Tuning a minibinder against a single-stranded DNA-binding protein

The target was the single-stranded DNA-binding protein from Lewinellaceae.

Target sequence: MLPFTNQLQLIGRAGHDPELLTLSDGTHRSTLRLYQNGRSGTQQEDPQIHHLVAWSGVARQLQVRVSRGDRLLIQGKLLYRRFECKGVTQVRTEIHVDHFAVLDRRMHAEMSAVAETDRPSYGHRE

Starting binder sequence: EEEEEFEDEEDFEKAYRLLEERFPNPEIRKDLEGFLEYMRERYKLSGRTLFQLLRAIFRALAQ

Folding the sequences together gives this model.
Amino acid sequence: MLPFTNQLQLIGRAGHDPELLTLSDGTHRSTLRLYQNGRSGTQQEDPQIHHLVAWSGVARQLQVRVSRGDRLLIQGKLLYRRFECKGVTQVRTEIHVDHFAVLDRRMHAEMSAVAETDRPSYGHRE
Amino acid sequence: EEEEEFEDEEDFEKAYRLLEERFPNPEIRKDLEGFLEYMRERYKLSGRTLFQLLRAIFRALAQ
């Protein structure tokens, strides 16, 4: 509940479909890697990869609205999570998502062009 | 107070125009409008600040 002390915005592409996990207490947690290429584009083997984490309602929204390749605008906060791996303390930077917007739907654009003549009538017409 | 409201409203209008120019797809524009409303309400942003945020988003997308 500290709206101005820790906030960030990122724009990037979803590297995969969001992964949803339901914890033992029923809480939903979603994870997604967000990819950014550098402005120069000279290091094609070194993209920036951000680990997005979302909870509860935001996690469900990610699951429903986001697919691999979508371009996203993220509003969130920067958190550091520690774990031990083989006796070594590891620190992972996580972006906890407060809100997001879908800026571009790569798969939706392709589906719309094709689906003009081939509409699924069972899942979308209900 | 009225002067501030007129200036603030004018800045909101600039933001909507910029959105329409850069995002003609109504689904994407609506989602981005929702994001801007979230930022406005969450952080109590003025129209001027919201417009500057939108410009920064567009500059990032152009890169």
């Amino acid at each position: 509940m500290l709206p101005f002390t820790n906030q960030l915005q990122l724009i990037g592409r979803a590297g995969h479909d969001p992964e949803l996990l339901t914890l033992s207490d029923g809480t939903h947690r979603s994870t997604l890697r967000l990819y950014q290429n550098g402005r120069s584009g000279t290091q094609q083997e070194d993209p920036q990869i951000h680990h997005l984490v979302a909870w509860s309602g935001v996690a469900r929204q990610l699951q429903v609205r986001v697919s691999r390749g979508d371009r996203l605008l993220i509003q969130g906060k920067l958190l550091y999570r520690r774990f031990e791996c083989k006796g070594v303390t590891q620190v992972r930077t996580e972006i906890h998502v407060d809100h997001f917007a879908v800026l571009d739907r790569r798969m939706h654009a392709e589906m719309s062009a094709v689906a003009e003549t081939d509409r699924p009538s069972y899942g979308h017409r209900e | 107070e009225e002067e501030e409201e007129f200036e603030d409203e004018e800045d909101f209008e600039k933001a909507y125009r910029l959105l329409e120019e850069r995002f003609p797809n109504p689904e994407i524009r609506k989602d981005l409008e929702g994001f801007l409303e979230y930022m406005r309400e969450r952080y109590k942003l003025s129209g001027r600040t919201l417009f500057q945020l939108l410009r920064a988003i567009f500059r990032a997308l152009a890169q």

All the structures and binding changes here were computed, not measured.

We began with arginine in place of the binder's Glu27, leucine in place of Phe35 and glycine in place of Gln63. The starting design had no reliable pose, so their contacts were unknown. In this mutant, predicted target binding was diminished. It too lacked a reliable pose, leaving nothing to explain the drop, and the start remained the running best.

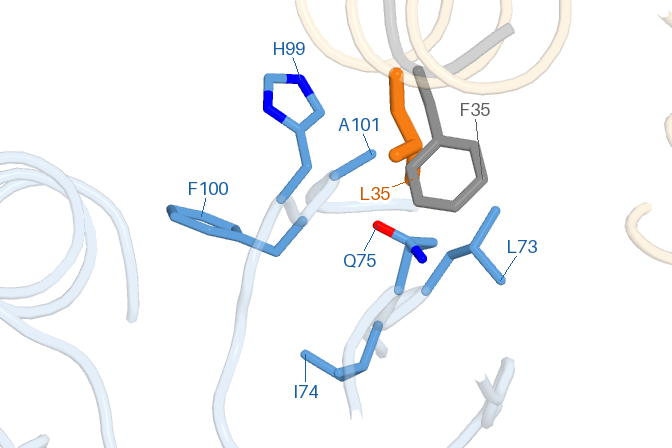
Leucine in place of binder Phe35 near target Leu73, His99 and Phe100, with the old side chain gray, the new one orange and target residues blue. Dashes in these pictures mark polar contacts in a single prediction; only those that persist from model to model count as bonds in the text.

The second mutant had methionine in place of loop residue Phe23 and, in helix 2, arginine in place of Glu27 and leucine in place of Ile28, again with no known contacts beforehand. As far as predicted binding went, this was beneficial, and it became the running best. A credible pose emerged, with Leu28 against the target's Val102, Met23 grazing the target's Leu103 and Arg27 making no lasting contact. A better hydrophobic fit along that strand may have helped, though no single substitution could take the credit.

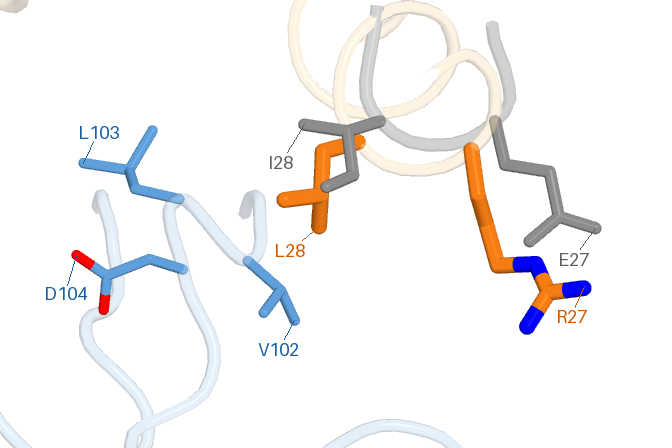
Leucine in place of binder Ile28 and arginine in place of Glu27 near target Val102, Leu103 and Asp104, with the old binder laid onto the new pose.

Staying in helix 2, we had glutamine in place of Lys30, valine in place of Gly34 and leucine in place of Arg42. Lys30 had no steady partner, Gly34 brushed the target's His99, and Arg42 lay against the target's Leu2, hydrogen-bonding to its backbone. With these changes, the modelled hold loosened sharply, and no dependable pose remained. Leucine cannot make that side-chain bond, and valine suits helices poorly, so either might have contributed.

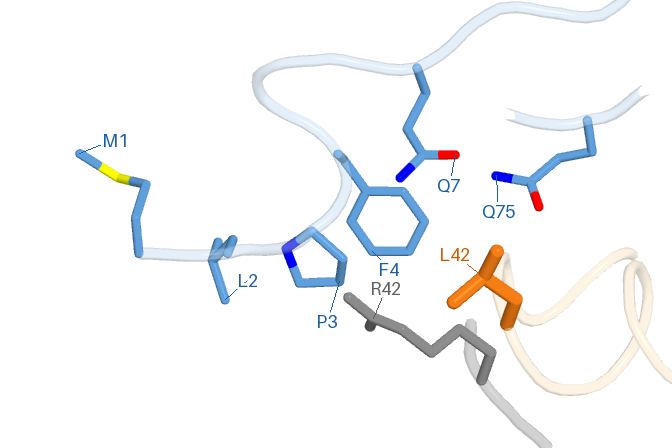
Leucine in place of binder Arg42 near target Leu2, Pro3 and Phe4.

Next came aspartate in place of Arg42, leucine in place of Tyr43 and histidine in place of Gln63. Arg42 held the target's Leu2, while Tyr43 rested on the target's Pro3, Phe4, Gln7 and Gln75, hydrogen-bonding to the last. Terminal Gln63 skimmed the target's Arg71. Versus the running best, this mutant was predicted to bind far worse. The pose became uncertain, plausibly because neighboring anchors at the end of helix 2 went together.

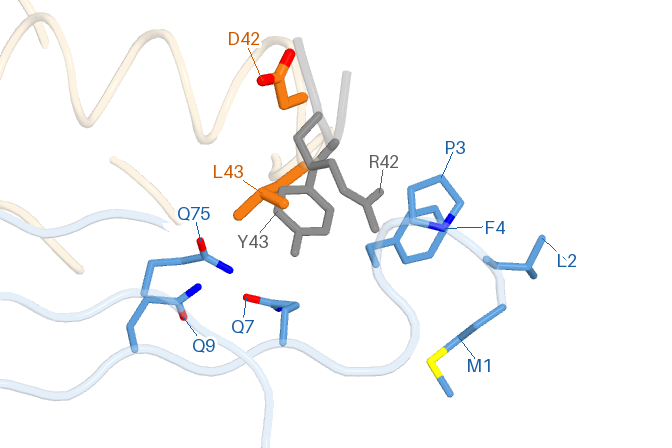
Leucine in place of binder Tyr43 and aspartate in place of Arg42 near target Leu2, Phe4, Gln7 and Gln75.

Then we had leucine in place of Pro24, alanine in place of Glu33 and arginine in place of Gly34. Only the glycine had reached the target, lightly, at His99. This binder was a weaker predicted hit than the running best. It had no trustworthy pose, and the sparse original contacts did not explain why.

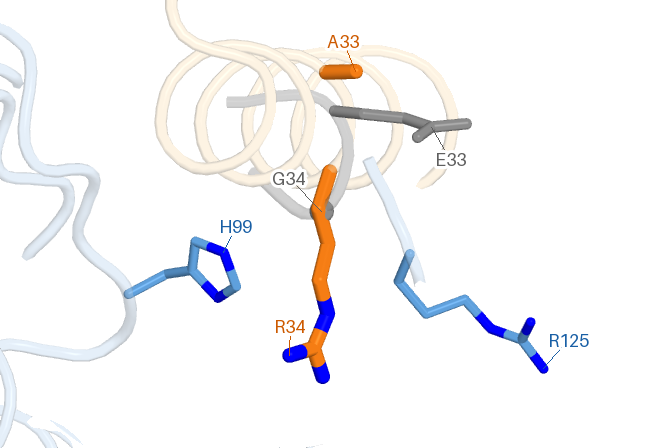
Arginine in place of binder Gly34 and alanine in place of Glu33, with target His99 and Arg125.

The sixth mutant carried only methionine in place of Gly34, that same light contact with the target's His99. Its computed target binding was diminished. This substitution alone unsettled the pose, suggesting that a long side chain was unwelcome here, although no clash could be identified.

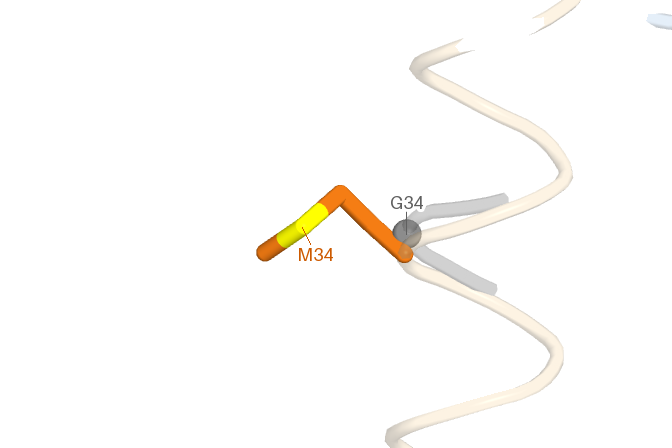
Methionine in place of binder Gly34, with no target residue close enough to be drawn.

We moved on to aspartate in place of Glu20, alanine in place of Lys30 and leucine in place of Phe35. The first two had no stable contacts, whereas Phe35, in helix 2, covered the target's Leu73, Ile74, Gln75, His99, Phe100 and Ala101. For predicted binding, the combination was strongly detrimental. No reliable pose survived, perhaps because leucine could not match a flat ring across that broad patch of strands.

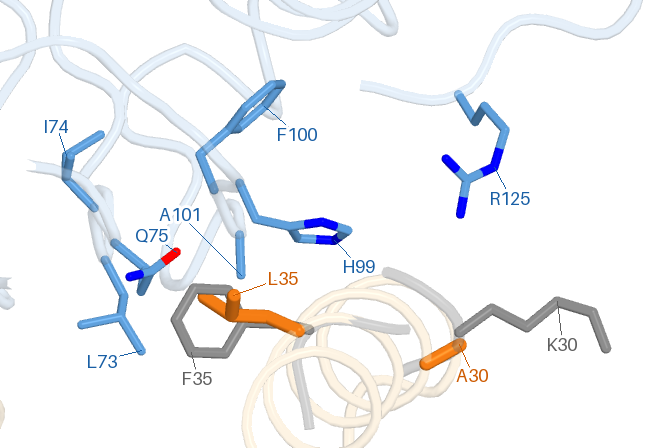
Leucine in place of binder Phe35 and alanine in place of Lys30, with target Leu73, His99, Phe100 and Arg125.

Another mutant combined leucine in place of Phe35, isoleucine in place of Tyr43 and glutamate in place of Leu61. The rings had the contacts just described, and Leu61, in helix 3, touched the target's Arg71 and Leu103, with a backbone hydrogen bond to Arg71. The modelled hold loosened. Leu35 missed the target's Ile74 and Ala101, Ile43 lost the target's Pro3 and the bond to Gln75, and Glu61 disengaged. Small gains elsewhere apparently could not repay the thinner packing.

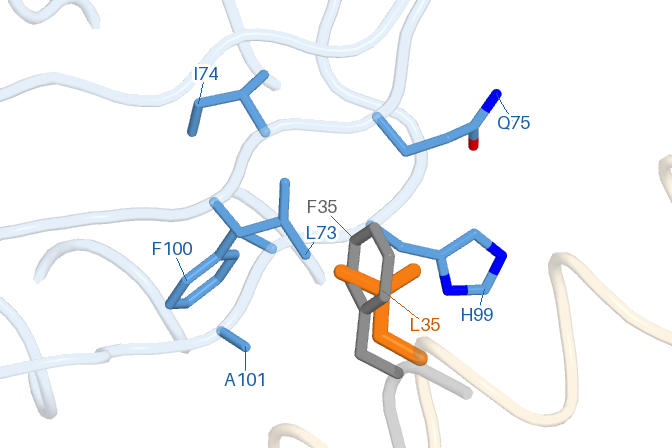
Leucine in place of binder Phe35 near target Leu73, Ile74, His99 and Ala101.

The ninth mutant had just valine in place of Ile57, a helix 3 residue nestled against the target's Ile11, Leu73 and Leu103. Versus the running best, it was predicted to bind better, and it was carried forward. Valine kept the same partners, so the contacts did not explain the gain. Being one carbon smaller, it may have sat more comfortably on this hydrophobic patch.

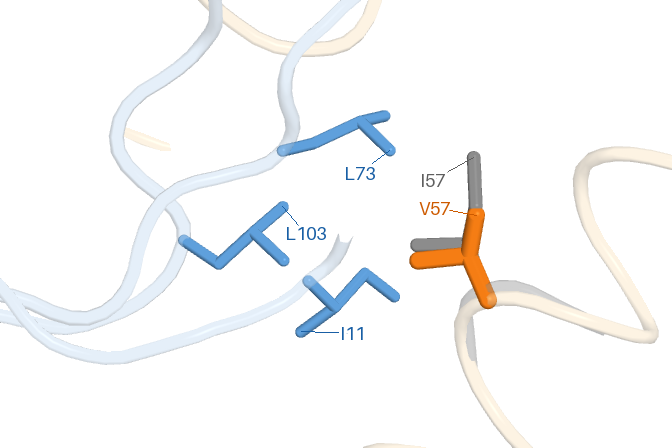
Valine in place of binder Ile57 near target Ile11, Leu73 and Leu103.

Next were tyrosine in place of Leu28, serine in place of Tyr43 and tyrosine in place of Leu61. Leu28 now touched the target's Val102 and Arg105, while Tyr43 still bonded to the target's Gln75 and Leu61 to its Arg71. This binder was a much weaker predicted hit than the running best. It had no dependable pose, possibly because bulky rings crowded the leucine sites while serine left a gap.

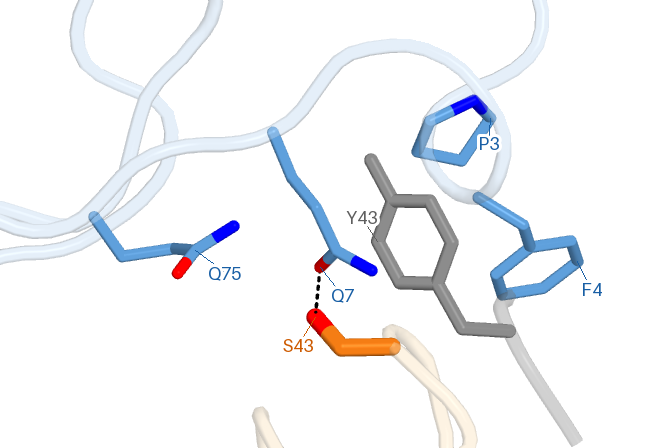
Serine in place of binder Tyr43 near target Pro3, Phe4, Gln7 and Gln75.

We then had asparagine in place of Gly34, histidine in place of Phe35 and phenylalanine in place of Leu45. Gly34 grazed the target's His99, Phe35 covered its broad patch, and Leu45, in a loop, had no steady partner. Predicted target binding was enhanced, giving a new running best. His35 touched the target's Leu73 and Ala101 and hydrogen-bonded to its His99. Asn34 still grazed that histidine, and Phe45 brushed the target's Gln7 and Gln9. The binder's Tyr38 and Tyr43 both bonded to the target's Asp98, with Tyr43 giving up its bond to Gln75. These polar links may have offset the narrower packing, and position 34 evidently could accept a compact polar residue in this company.

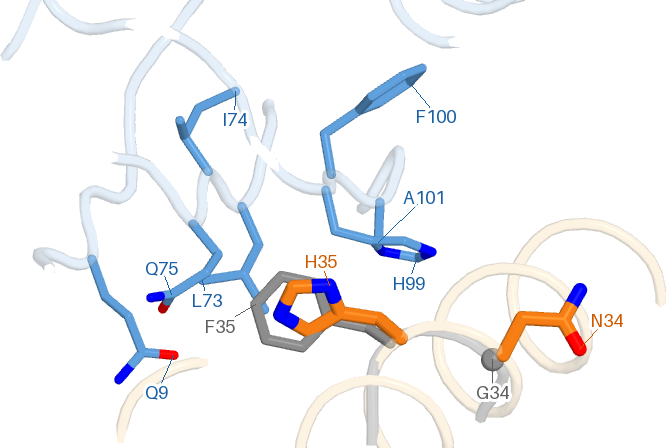
Histidine in place of binder Phe35 and asparagine in place of Gly34 near target Leu73, His99 and Ala101.

The twelfth mutant had alanine in place of Tyr43, glutamate in place of Lys44 and serine in place of Ala60. Tyr43 touched the target's Gln7 and Gln75 and bonded to its Asp98, and Lys44 was unengaged. Ala60 sat on the target's Ile11, with a backbone bond to the target's Arg71. As far as predicted binding went, this was highly detrimental. Ala43 and Glu44 only skimmed the target's N-terminal region, and Ser60 kept the backbone bond but left Ile11. The binder's Tyr38 also lost its bond to Asp98, so both polar and hydrophobic losses probably counted.

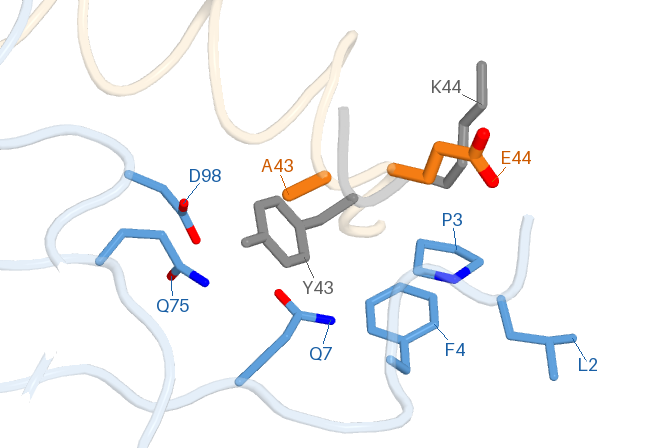
Alanine in place of binder Tyr43 and glutamate in place of Lys44 near target Pro3, Phe4, Gln7 and Asp98.

Then came phenylalanine in place of His35, asparagine in place of Tyr38 and alanine in place of Phe51. His35 bonded to the target's His99, Tyr38 touched that residue and bonded to the target's Asp98, and Phe51, in helix 3, had no lasting target contact. The modelled hold tightened, and this became the running best. Phe35 regained its broad footprint, while Asn38, Met39 and Tyr43 of the binder gathered on the target's His99. Ala51 stayed off the interface. The bonds to Asp98 vanished, suggesting that close packing could replace them, though the substitutions were not tested separately.

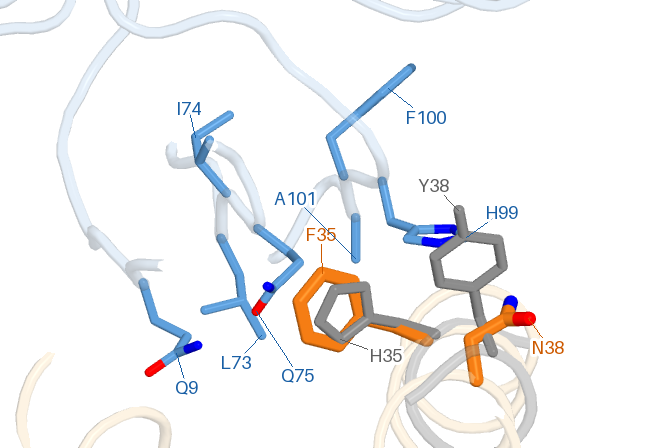
Phenylalanine in place of binder His35 and asparagine in place of Tyr38 near target Leu73, Gln75, His99 and Phe100.

The following mutant had glycine in place of Asp8, alanine in place of Glu21 and glutamine in place of Tyr43. The helix 1 acids had no steady target contacts, while Tyr43 lay on the target's Gln75 and His99. Versus the running best, it was predicted to bind worse. None of the new residues engaged, and the binder's Met39 and Phe45 lost their packing too, hinting that the tyrosine ring had supported its neighbors.

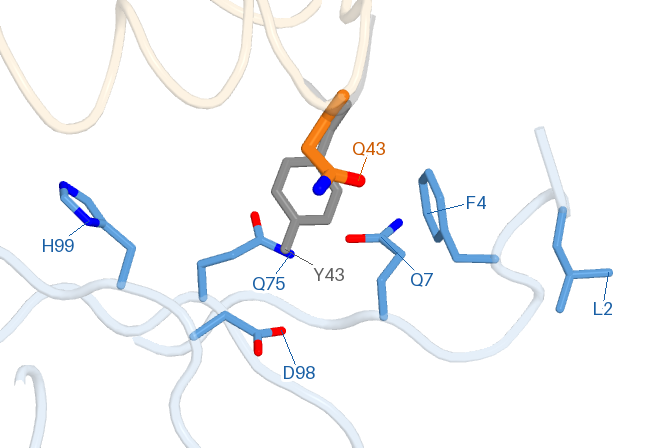
Glutamine in place of binder Tyr43 near target Gln75, Asp98 and His99.

Next we had leucine in place of Arg22, phenylalanine in place of Asn38 and lysine in place of Arg42. Arg22 was unengaged, Asn38 rested on the target's His99, and Arg42 now just brushed it. This binder was a far weaker predicted hit than the running best. Phe38 touched the target's Asp98 and His99, while Leu22 and Lys42 made no steady contact. Helix 3 gained packing, but the binder's Met39 and Tyr43 left His99, and its Met23 left the target's Leu103. The ring may have displaced its neighbors, though tyrosine had been tolerated here earlier, and losing Arg42 could also have mattered.

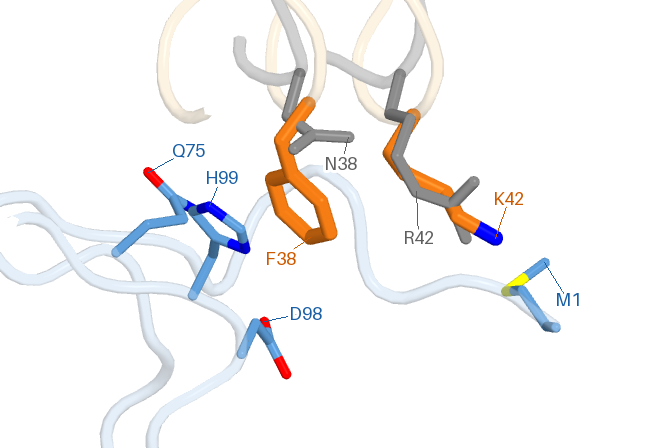
Phenylalanine in place of binder Asn38 and lysine in place of Arg42 near target Asp98 and His99.

We also had tyrosine alone in place of Leu32, a helix 2 residue lightly touching the target's Leu73, Ala101 and Leu103. Computed target binding was greatly diminished. Tyr32 grazed only Ala101, and the binder's Leu61 left the target's Asp104, although its Tyr43 regained a bond to Asp98. A large, polar-tipped ring probably fitted this hydrophobic space poorly.

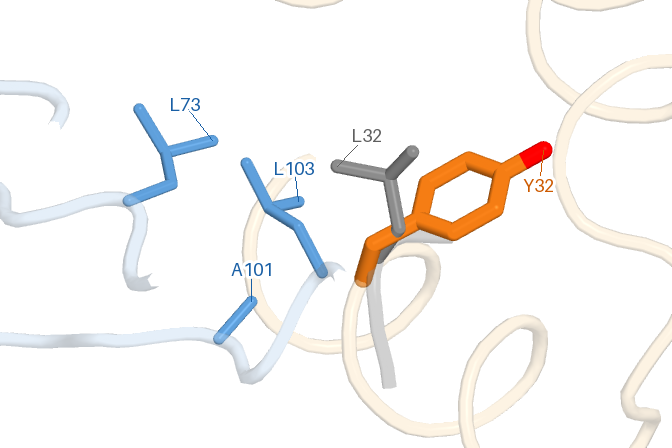
Tyrosine in place of binder Leu32 near target Leu73, Ala101 and Leu103.

The overall best was therefore the thirteenth mutant, with a confident modelled interface and far better predicted binding than the start. It carried Met23, Arg27, Leu28, Asn34, Asn38, Phe45, Ala51 and Val57, with Phe35 restored.

Final binder sequence: EEEEEFEDEEDFEKAYRLLEERMPNPRLRKDLENFLENMRERYKFSGRTLAQLLRAVFRALAQ

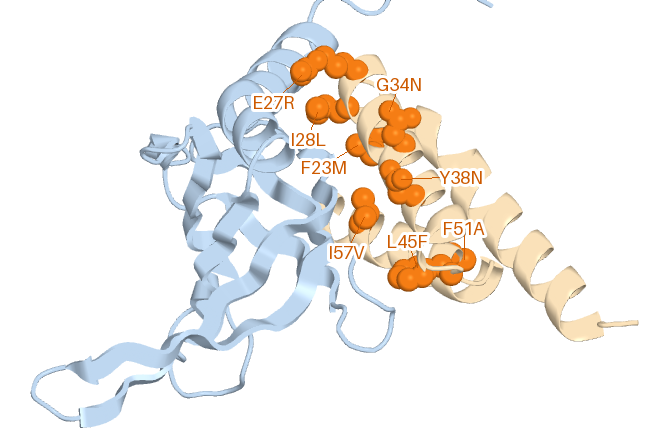
The whole final complex, with the target pale blue, the binder pale orange and side chains that differ from the start shown as orange spheres.

So what did this target want? The predictions favored a ring at binder position 35, over the target's Leu73 and His99 to Ala101, and tyrosine at 43, joining Asn38 and Met39 around the target's His99. They favored aliphatic side chains elsewhere: Leu28 on the target's Val102, Leu53 on its Leu73, and Met23, Val57 and Leu61 on its Leu103. At the edges, binder Phe45 met the target's Gln9, Ala60 made a backbone bond to the target's Arg71, and Asp31, never varied, formed a salt bridge with the target's Arg65 and bonded to its Val102 backbone.

The clearest things to avoid in the binder, each predicted from a lone substitution, were tyrosine at 32 and methionine at 34, where glycine or asparagine served. Leucine at 35 and every replacement of Arg42, Tyr43 or Leu61 were also disfavored, but always alongside other changes, so those warnings were less certain.